# Mutating a nanobody against a Nocardioides multi-ubiquitin domain-containing protein

The starting design is a nanobody that sits against its target mainly through CDR2 and CDR3, with help from the framework. The target is a multi-ubiquitin domain-containing protein, or possibly one domain of it, from an unclassified Nocardioides. All structures and binding outcomes here come from computation, not experiment.

Target sequence: MTATATEKHTDDNDNNGNKGHPTKTFTLIINTRKTDWNKEQISYEDLVQIRFPGKVLDETEEVTIAYTRGPKENREGSLTAGRSVYVKNQMTFDVYLTIRS

Starting design: QVQLQESGGGLVQAGGSLRLSCAASEHLSSSYAMGWFRQAPGKEREFVAAIFLSNGGTYYADSVKGRFTISRDNAKRTQYLQMSSLKPEDTAVYYCAAWRILRRRTSGDSGYYWGQGTQVTVSS

Computed backbone of the complex, before any changes:
């Protein structure tokens, strides 16, 4: 039951020699699979689509997202609809679909 | 109702390139993603690529990463799929789609719009 971090953190640890390019690339772990991500934040909606491409959630469905290994400002917690978190390399997400009645 | 119109399919040799286009008849809100699915004979329809209308973020199936690029021209309400290094395994009907990524709807609609499909055939 961890609140979603909204802290802006401009200092990053991307020192992989990507200085001449406009984007940074992170390796995220989503349900044990490595995924390349090129943005400093990732949203609930991004993760739903990465895990379930093309999914439209109906009113009986809920996606629960938990994260660990995040940056200092949001090391671990839950990510809810309409929210985003900052990422770092090897940040880990668990994305689960459940049916509610 | 939004209608999606694909174009650009055809026959191409392995190693070749094609560019698919999909025009929307109306403006789609930022609560949607647009993208492509494909279906080969006897197979299930599979995801190919998506672009989020909110932020322009892109996402690709593993089978096409590095070979396909999705983009969008918002002024023309058109998205594009640039396909390069095509393989016979890419042969399929390609469907343009738009789907709602925000859930807060209570209507009975499915939240999907589909084009009619365009055939891509890659010969060896």
């Amino acid at each position: 039951m961890t609140a979603t971090a909204t802290e802006k953190h401009t200092d990053d640890n991307d020192n992989n020699g990507n200085k001449g390019h406009p984007t940074k690339t992170f390796t995220l772990i989503i349900n044990t699979r490595k995924t390349d991500w090129n943005k400093e934040q990732i949203s609930y909606e991004d993760l739903v689509q990465i895990r379930f491409p093309g999914k439209v959630l109906d009113e009986t469905e809920e996606v629960t997202i938990a994260y660990t290994r995040g940056p200092k400002e949001n090391r671990e917690g839950s990510l809810t609809a309409g929210r985003s978190v900052y990422v770092k390399n090897q940040m880990t997400f668990d994305v689960y679909l459940t049916i509610r009645s | 109702q939004v209608q999606l119109q694909e174009s650009g399919g055809g026959l191409v040799q392995a190693g070749g390139s094609l560019r698919l286009s999909c025009a929307a008849s109306e403006h789609l809100s930022s609560s949607y993603a647009m993208g492509w699915f494909r279906q080969a004979p006897g197979k299930e329809r599979e995801f190919v690529a998506a672009i989020f209308l909110s932020n322009g973020g892109t996402y690709y199936a593993d089978s096409v990463k590095g070979r396909f690029t999705i983009s969008r021209d918002n002024a023309k309400r058109t998205q594009y799929l640039q396909m390069s290094s095509l393989k016979p395994e890419d042969t399929a009907v390609y469907y343009c789609a738009a789907w709602r990524i925000l859930r807060r709807r209570t209507s009975g609609d499915s939240g999907y719009y589909w084009g009619q499909g365009t055939q891509v055939t890659v010969s060896s």

Numbering is sequential along each chain, with no antibody scheme. Residues belong to the binder unless marked as the target's.

In CDR2, Phe52 and Tyr59 rest on a target helix carrying Asp46, Gln49 and Ile50. In CDR3, Trp99, Ile101 and Leu102 meet the same helix, while Arg103 and Tyr112 hydrogen-bond to the target backbone beyond it. From the framework, Phe47 touches target Pro53 and Asp62 forms a salt bridge with target Arg33.

Each trial mutates the baseline, the best design so far. Mutations carry forward only when a trial sets a new baseline.

## Trial 1: F52L+Y112D

Phe52 lies against target Asp46 and Gln49, and Tyr112 hydrogen-bonds to the backbone of target Gly54 and Val56. What happens when both rings go?

Result: Predicted affinity falls sharply. The nanobody has no reliable placement, and this pair alone cannot show which mutation is responsible.

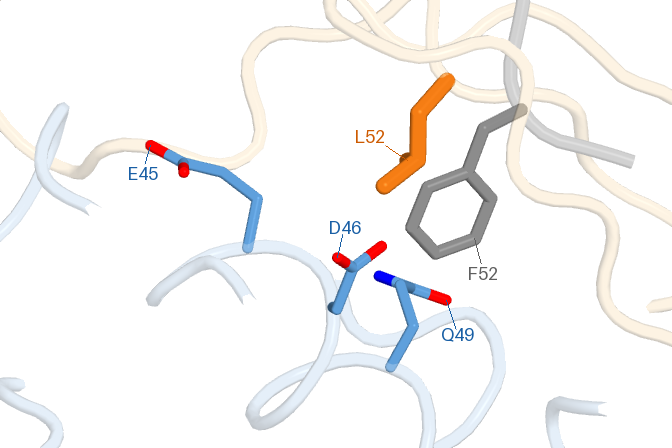
F52L near target Glu45, Asp46 and Gln49, with the old side chain gray, the new one orange and target residues blue. Each close-up shows one of several predicted models, with close polar atoms joined by dashes; only those that persist from model to model count as bonds in the text.

## Trial 2: W99S+S110F

Trp99 hydrogen-bonds to target Gln49 and also presses against target Gly54, while Ser110 grazes target Val56. What comes of shrinking one and enlarging the other?

Result: The variant is a poorer predicted binder. It docks differently, with Ser99 making no lasting contact and Phe110 meeting target Ala81 and Gly82. The tryptophan may help hold the original orientation.

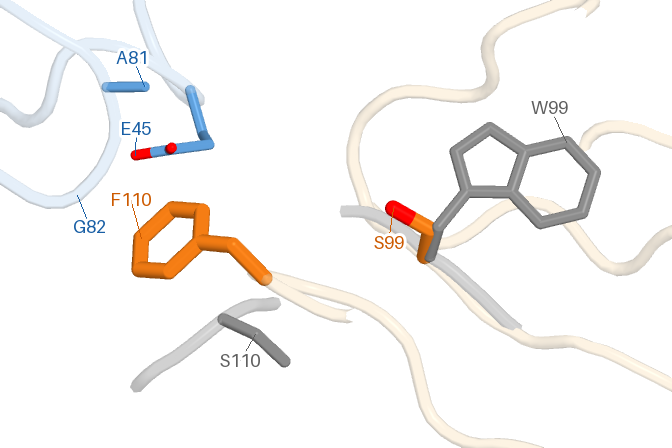
W99S+S110F with target Glu45, Ala81 and Gly82, the old binder overlaid on the new pose.

## Trial 3: Y112D

Tyr112 both covers and hydrogen-bonds to target Gly54 and Val56. How does aspartate fare here on its own?

Result: The modelled interaction gets much weaker, and no dependable pose emerges. This mutation could account for trial 1 by itself. A short, negative side chain probably suits neither the backbone carbonyls nor the valine of this target loop.

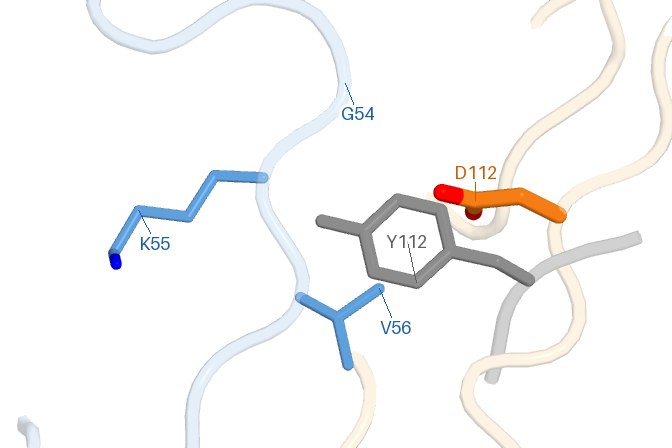
Y112D beside target Gly54, Lys55 and Val56.

## Trial 4: L102P+G111S

Leu102 leans on target Glu45, and Gly111 skims target Val56. How does CDR3 respond to proline and serine?

Result: Predicted affinity drops steeply, leaving the pose uncertain. Both mutations restrict the backbone, so either might distort the loop.

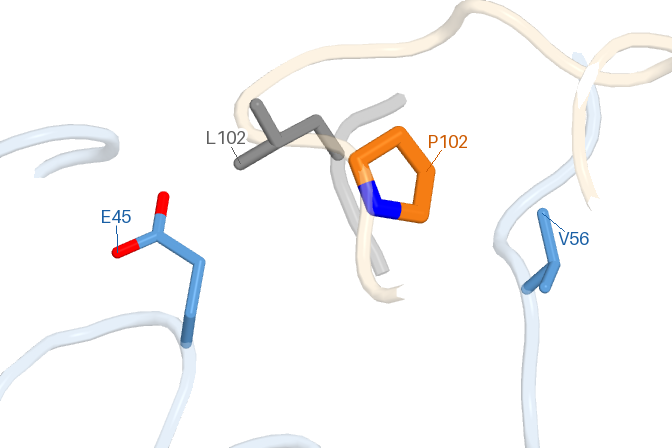
L102P with target Glu45 and Val56.

## Trial 5: R103H+Y112H

Arg103 hydrogen-bonds to the backbone of target Asp58 and Glu61, as Tyr112 does to target Gly54 and Val56. What does histidine do in both places?

Result: This is a better predicted binder and becomes the baseline. His103 only brushes target Val56 and Leu57, while His112 keeps the bond to target Gly54 and the packing against target Val56. Neither old side chain appears essential, but these contacts do not explain the gain.

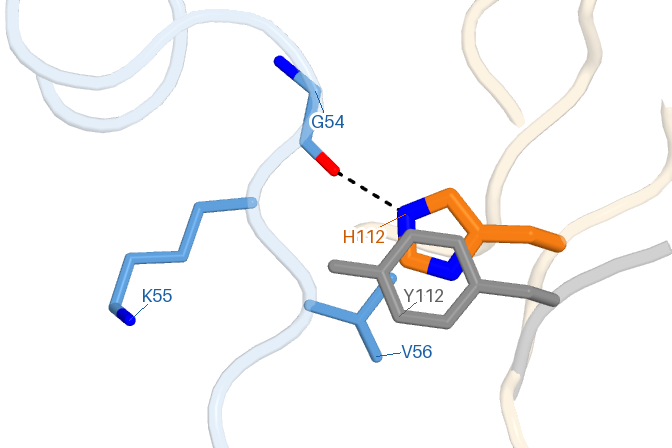
Y112H beside target Gly54, Lys55 and Val56.

## Trial 6: G57F+T106I

Gly57 lightly touches target Trp37, Asn38 and Lys39, and Thr106 has no consistent partner. What does added hydrophobic bulk do?

Result: The modelled interaction weakens greatly. Phe57 reaches target Thr35, Asp36, Trp37 and Ile50, but the nanobody shifts. Despite extra packing by Phe52 and Tyr59, Asn55 loses its hydrogen bonds to target Lys39 and Asp46, and Thr58 its backbone bond to target Asn38. The ring probably pushes CDR2 out of register.

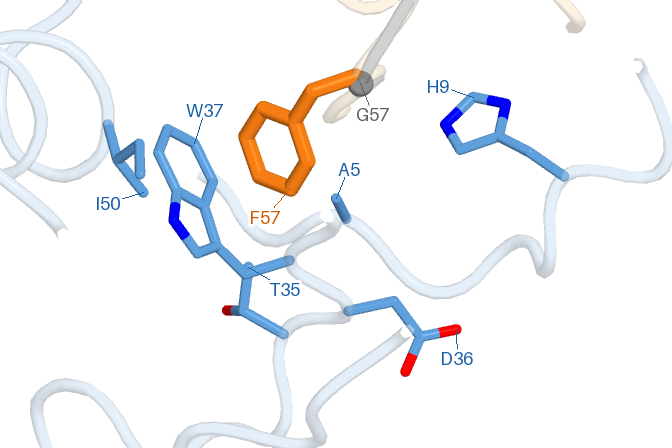
G57F with target Thr35, Asp36, Trp37 and Ile50, the old binder overlaid on the new pose.

## Trial 7: T58Q+S110W

Thr58 hydrogen-bonds to target Asn38 through backbone and side chain, and Ser110 just reaches target Val56. How do larger residues fare?

Result: The variant is a far poorer predicted binder, with no trustworthy pose. Disturbed bonding at 58 and crowding at 110 are both plausible causes.

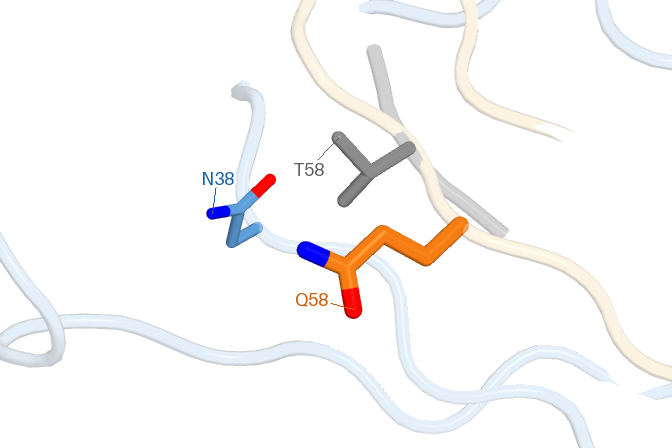
T58Q beside target Asn38.

## Trial 8: F52L+G56A

Phe52 rests on target Asp46, while Gly56 grazes target Asn38 and Lys39. What follows from leucine and alanine here?

Result: Predicted affinity falls. Leu52 scarcely reaches target Asp46, Ala56 holds no contact, and Thr58 loses its bonds to target Asn38. Either mutation may unseat CDR2.

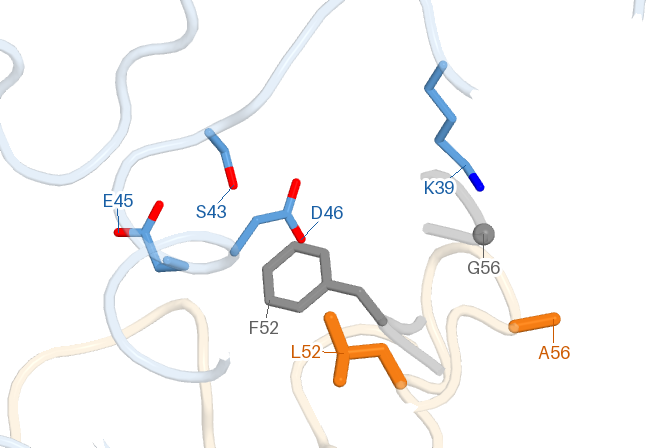
F52L+G56A with target Lys39, Ser43, Glu45 and Asp46.

## Trial 9: Y59D+H112K

Tyr59 lies against target Ile50, and His112 bonds to the backbone of target Gly54 while touching target Val56. What happens when both positions take a charge?

Result: The modelled interaction gets stronger, and both mutations enter the baseline. Asp59 keeps the old packing and adds a salt bridge with target Arg33, while Lys112 preserves the histidine's contacts. Charge pairing may outweigh the accompanying loss of Thr58's bonds to target Asn38, though neither mutation is tested alone.

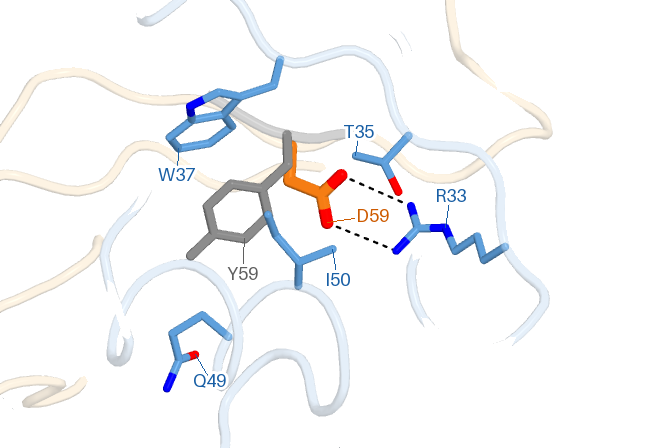
Y59D among target Arg33, Thr35, Trp37, Gln49 and Ile50.

## Trial 10: N55K

Asn55 hydrogen-bonds to target Asp46 and, through its backbone, to target Lys39. How does lysine do next to that aspartate?

Result: Predicted affinity falls a long way, and no convincing pose remains. Although the charge complements target Asp46, lysine may be too long or too near target Lys39.

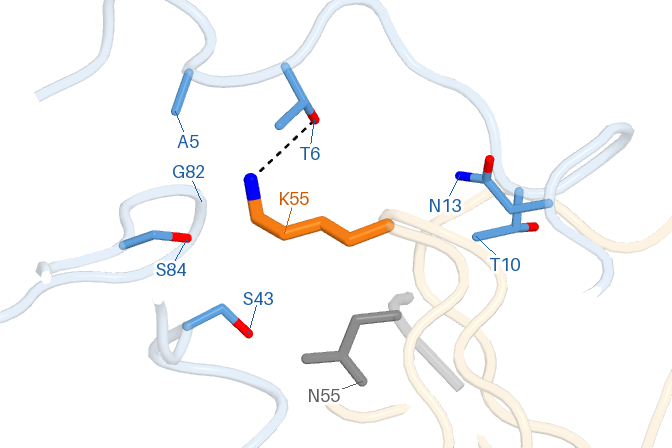
N55K with target residues including Ser43, Gly82 and Ser84.

## Trial 11: N55D+I101L

Asn55 links target Lys39 and Asp46, and Ile101 sits against target Gln49. What do replacements of similar size do?

Result: The pair makes a much poorer predicted binder. Asp55 keeps the backbone bond but brings negative charge close to target Asp46. Leu101 touches target Glu45 and Gln49, the pose shifts, and Trp99 loses contact with target Val56. Repulsion is a likely contributor, though leucine may share responsibility.

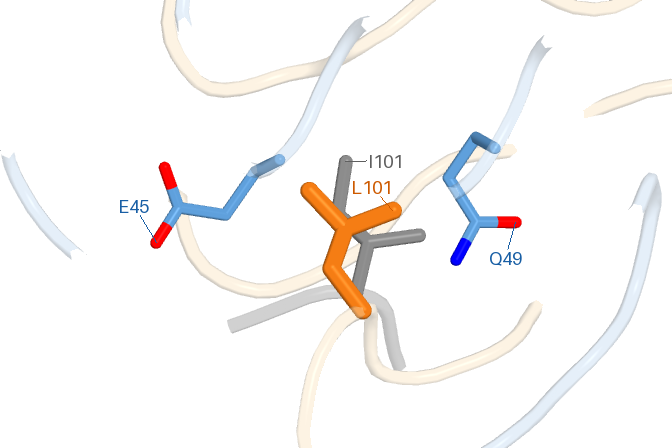
I101L beside target Glu45 and Gln49.

## Trial 12: R100V+R105F

Arg100 skims target Lys55 and Val56. Arg105 lies along target Val56 and Asp58, forms a salt bridge with the latter, and pairs backbones with target Leu57. What if both turn hydrophobic?

Result: The modelled interaction becomes far weaker. Val100 stays peripheral, Phe105 merely brushes target Leu57 and Glu59, and Trp99 parts from target Val56. Losing Arg105's bonds is the likelier cause.

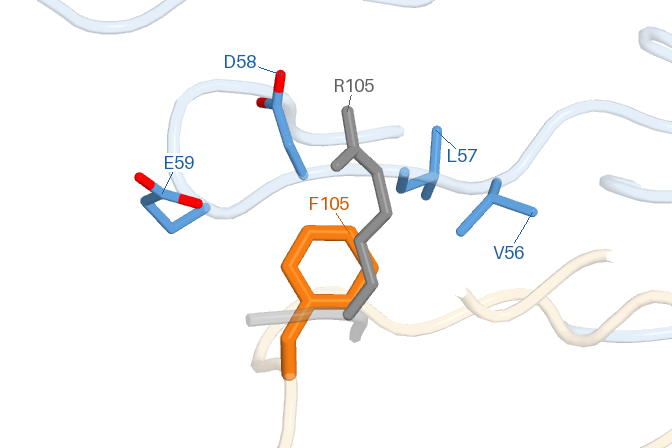
R105F with target Val56, Leu57, Asp58 and Glu59.

## Trial 13: I101V

Ile101 contacts target Gln49. What does trimming one carbon do?

Result: Predicted affinity declines. Val101 touches target Glu45 and Gln49 and gains a backbone hydrogen bond to the latter. However, packing is lost between Trp99 and target Val56, and between Arg105 and target Asp58, which may cost more than the local gain.

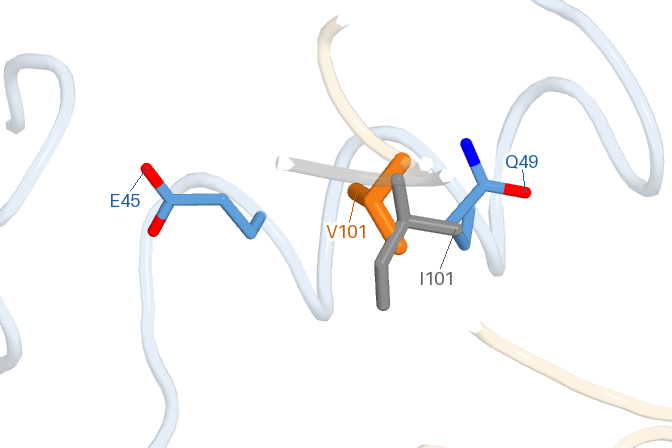
I101V beside target Glu45 and Gln49.

## Trial 14: G111A

Gly111 makes only glancing contact with target Val56. What does an added methyl group change?

Result: The variant is a poorer predicted binder. Ala111 settles against target Val56, Ile101 gains target Glu45, and Leu102 gains target Leu57. Yet Trp99 and Arg105 lose the same packing as in trial 13, suggesting that the methyl displaces more useful contacts.

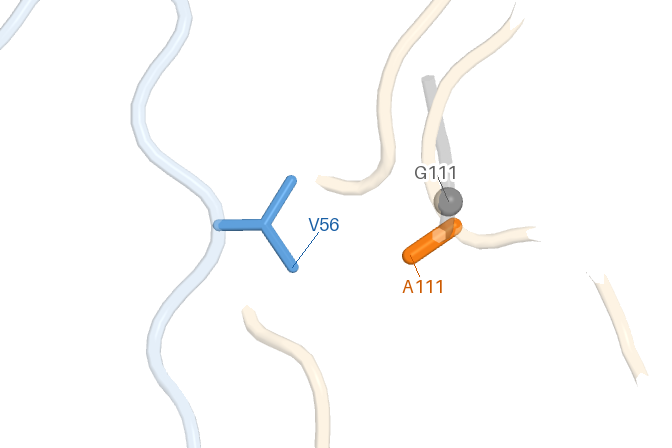
G111A beside target Val56.

## Trial 15: G56V+T106A

Gly56 grazes target Lys39, and Thr106 has no regular contact. How much do these marginal positions matter?

Result: Predicted affinity falls heavily. Neither new residue engages the target steadily, and the pose shifts: Ile101 gains target Glu45 while Arg105 loses its packing against target Asp58. Together with trial 8, this hints that CDR2's shape depends on Gly56, though neither trial isolates it.

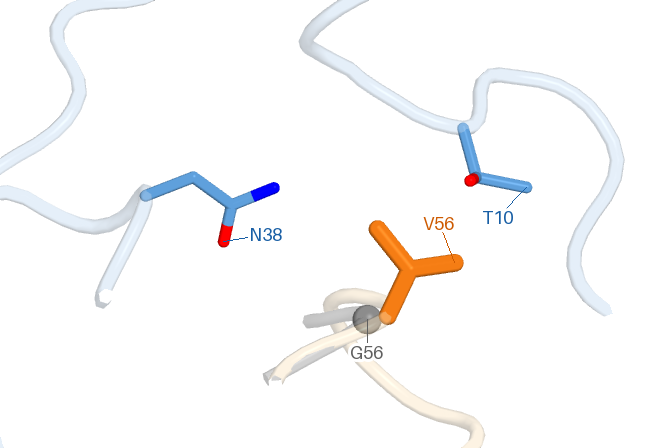
G56V with target Thr10 and Asn38, the old binder overlaid on the new pose.

## Trial 16: I101T

Ile101 offers target Gln49 a purely hydrocarbon surface. How does a smaller, polar side chain compare?

Result: Predicted affinity rises, and Thr101 joins the baseline. It still rests on target Gln49, so the contacts leave the gain unexplained. Since similarly shaped valine does worse, the hydroxyl may suit these polar surroundings.

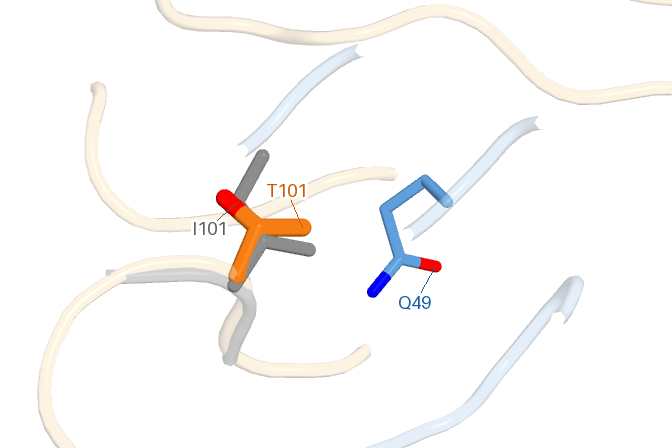
I101T beside target Gln49.

## Trial 17: R104Q+R105L

Arg104 lies against target Leu57 and Asp58, bonds to the backbone of target Asp58 and Glu61, and forms a salt bridge with target Glu62. Arg105 engages target Val56, Leu57 and Asp58. What happens without their charges?

Result: The modelled interaction gets much weaker, and the nanobody cannot be placed reliably. The arginines probably secure CDR3 to this acidic stretch, though their separate shares are unknown.

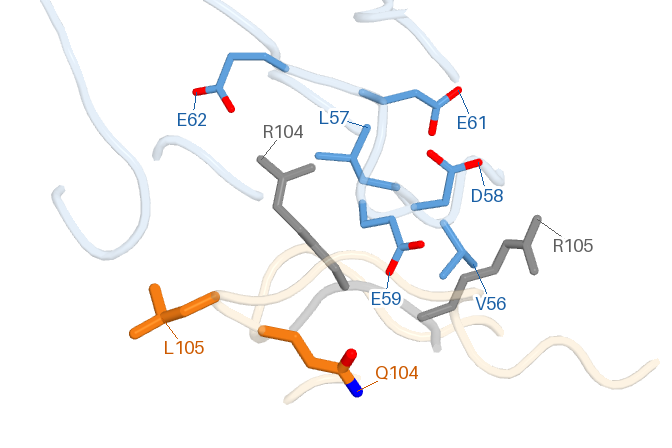
R104Q+R105L with target Val56 to Glu59, Glu61 and Glu62, the variant overlaid on the earlier design's pose.

## The final design

The best design comes from trial 16 and carries Y59D+I101T+R103H+Y112K. It is a far better predicted binder than the start, with a confidently modelled interface.

Final sequence: QVQLQESGGGLVQAGGSLRLSCAASEHLSSSYAMGWFRQAPGKEREFVAAIFLSNGGTDYADSVKGRFTISRDNAKRTQYLQMSSLKPEDTAVYYCAAWRTLHRRTSGDSGKYWGQGTQVTVSS

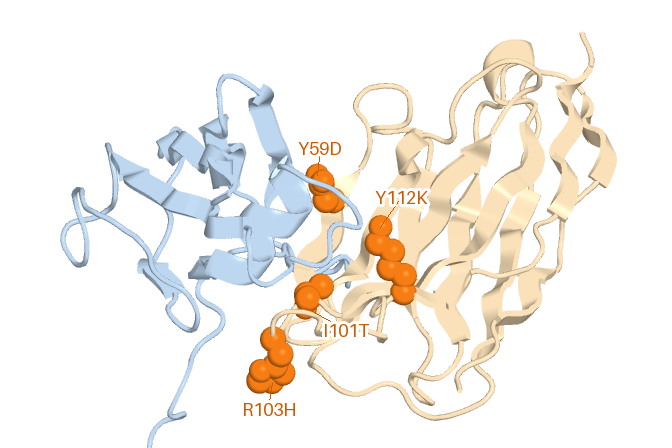
The whole final complex, with the target pale blue, the binder pale orange and side chains that differ from the start as orange spheres.

## What this target wants from a binder

Along the target's stretch from Gly54 to Glu62, the predictions favor positive side chains that donate hydrogen bonds. Arg104 and Arg105 pair with target Glu62 and Asp58, though position 103 need not be arginine. At 112, tyrosine, histidine and lysine all bond to the backbone of target Gly54, whereas aspartate is strongly disfavored.

On the target helix, they favor aromatic Phe52 and Trp99, small polar Thr101 beside target Gln49, and neutral Asn55 beside target Asp46. Leu102 and Phe47 add packing against target Glu45 and Pro53. Acidic residues appear to suit the area around target Arg33: Asp62 holds the salt bridge in the final model, while Asp59 retains only its contact with target Ile50.

The predictions argue against charge at 55, hydrophobic replacements for Arg105, proline at 102, bulk at 110, and side chains on glycines 56, 57 and 111, although much of that evidence comes from paired mutations. They favor keeping both loops seated, since extra packing repeatedly accompanies lower predicted affinity when established contacts give way.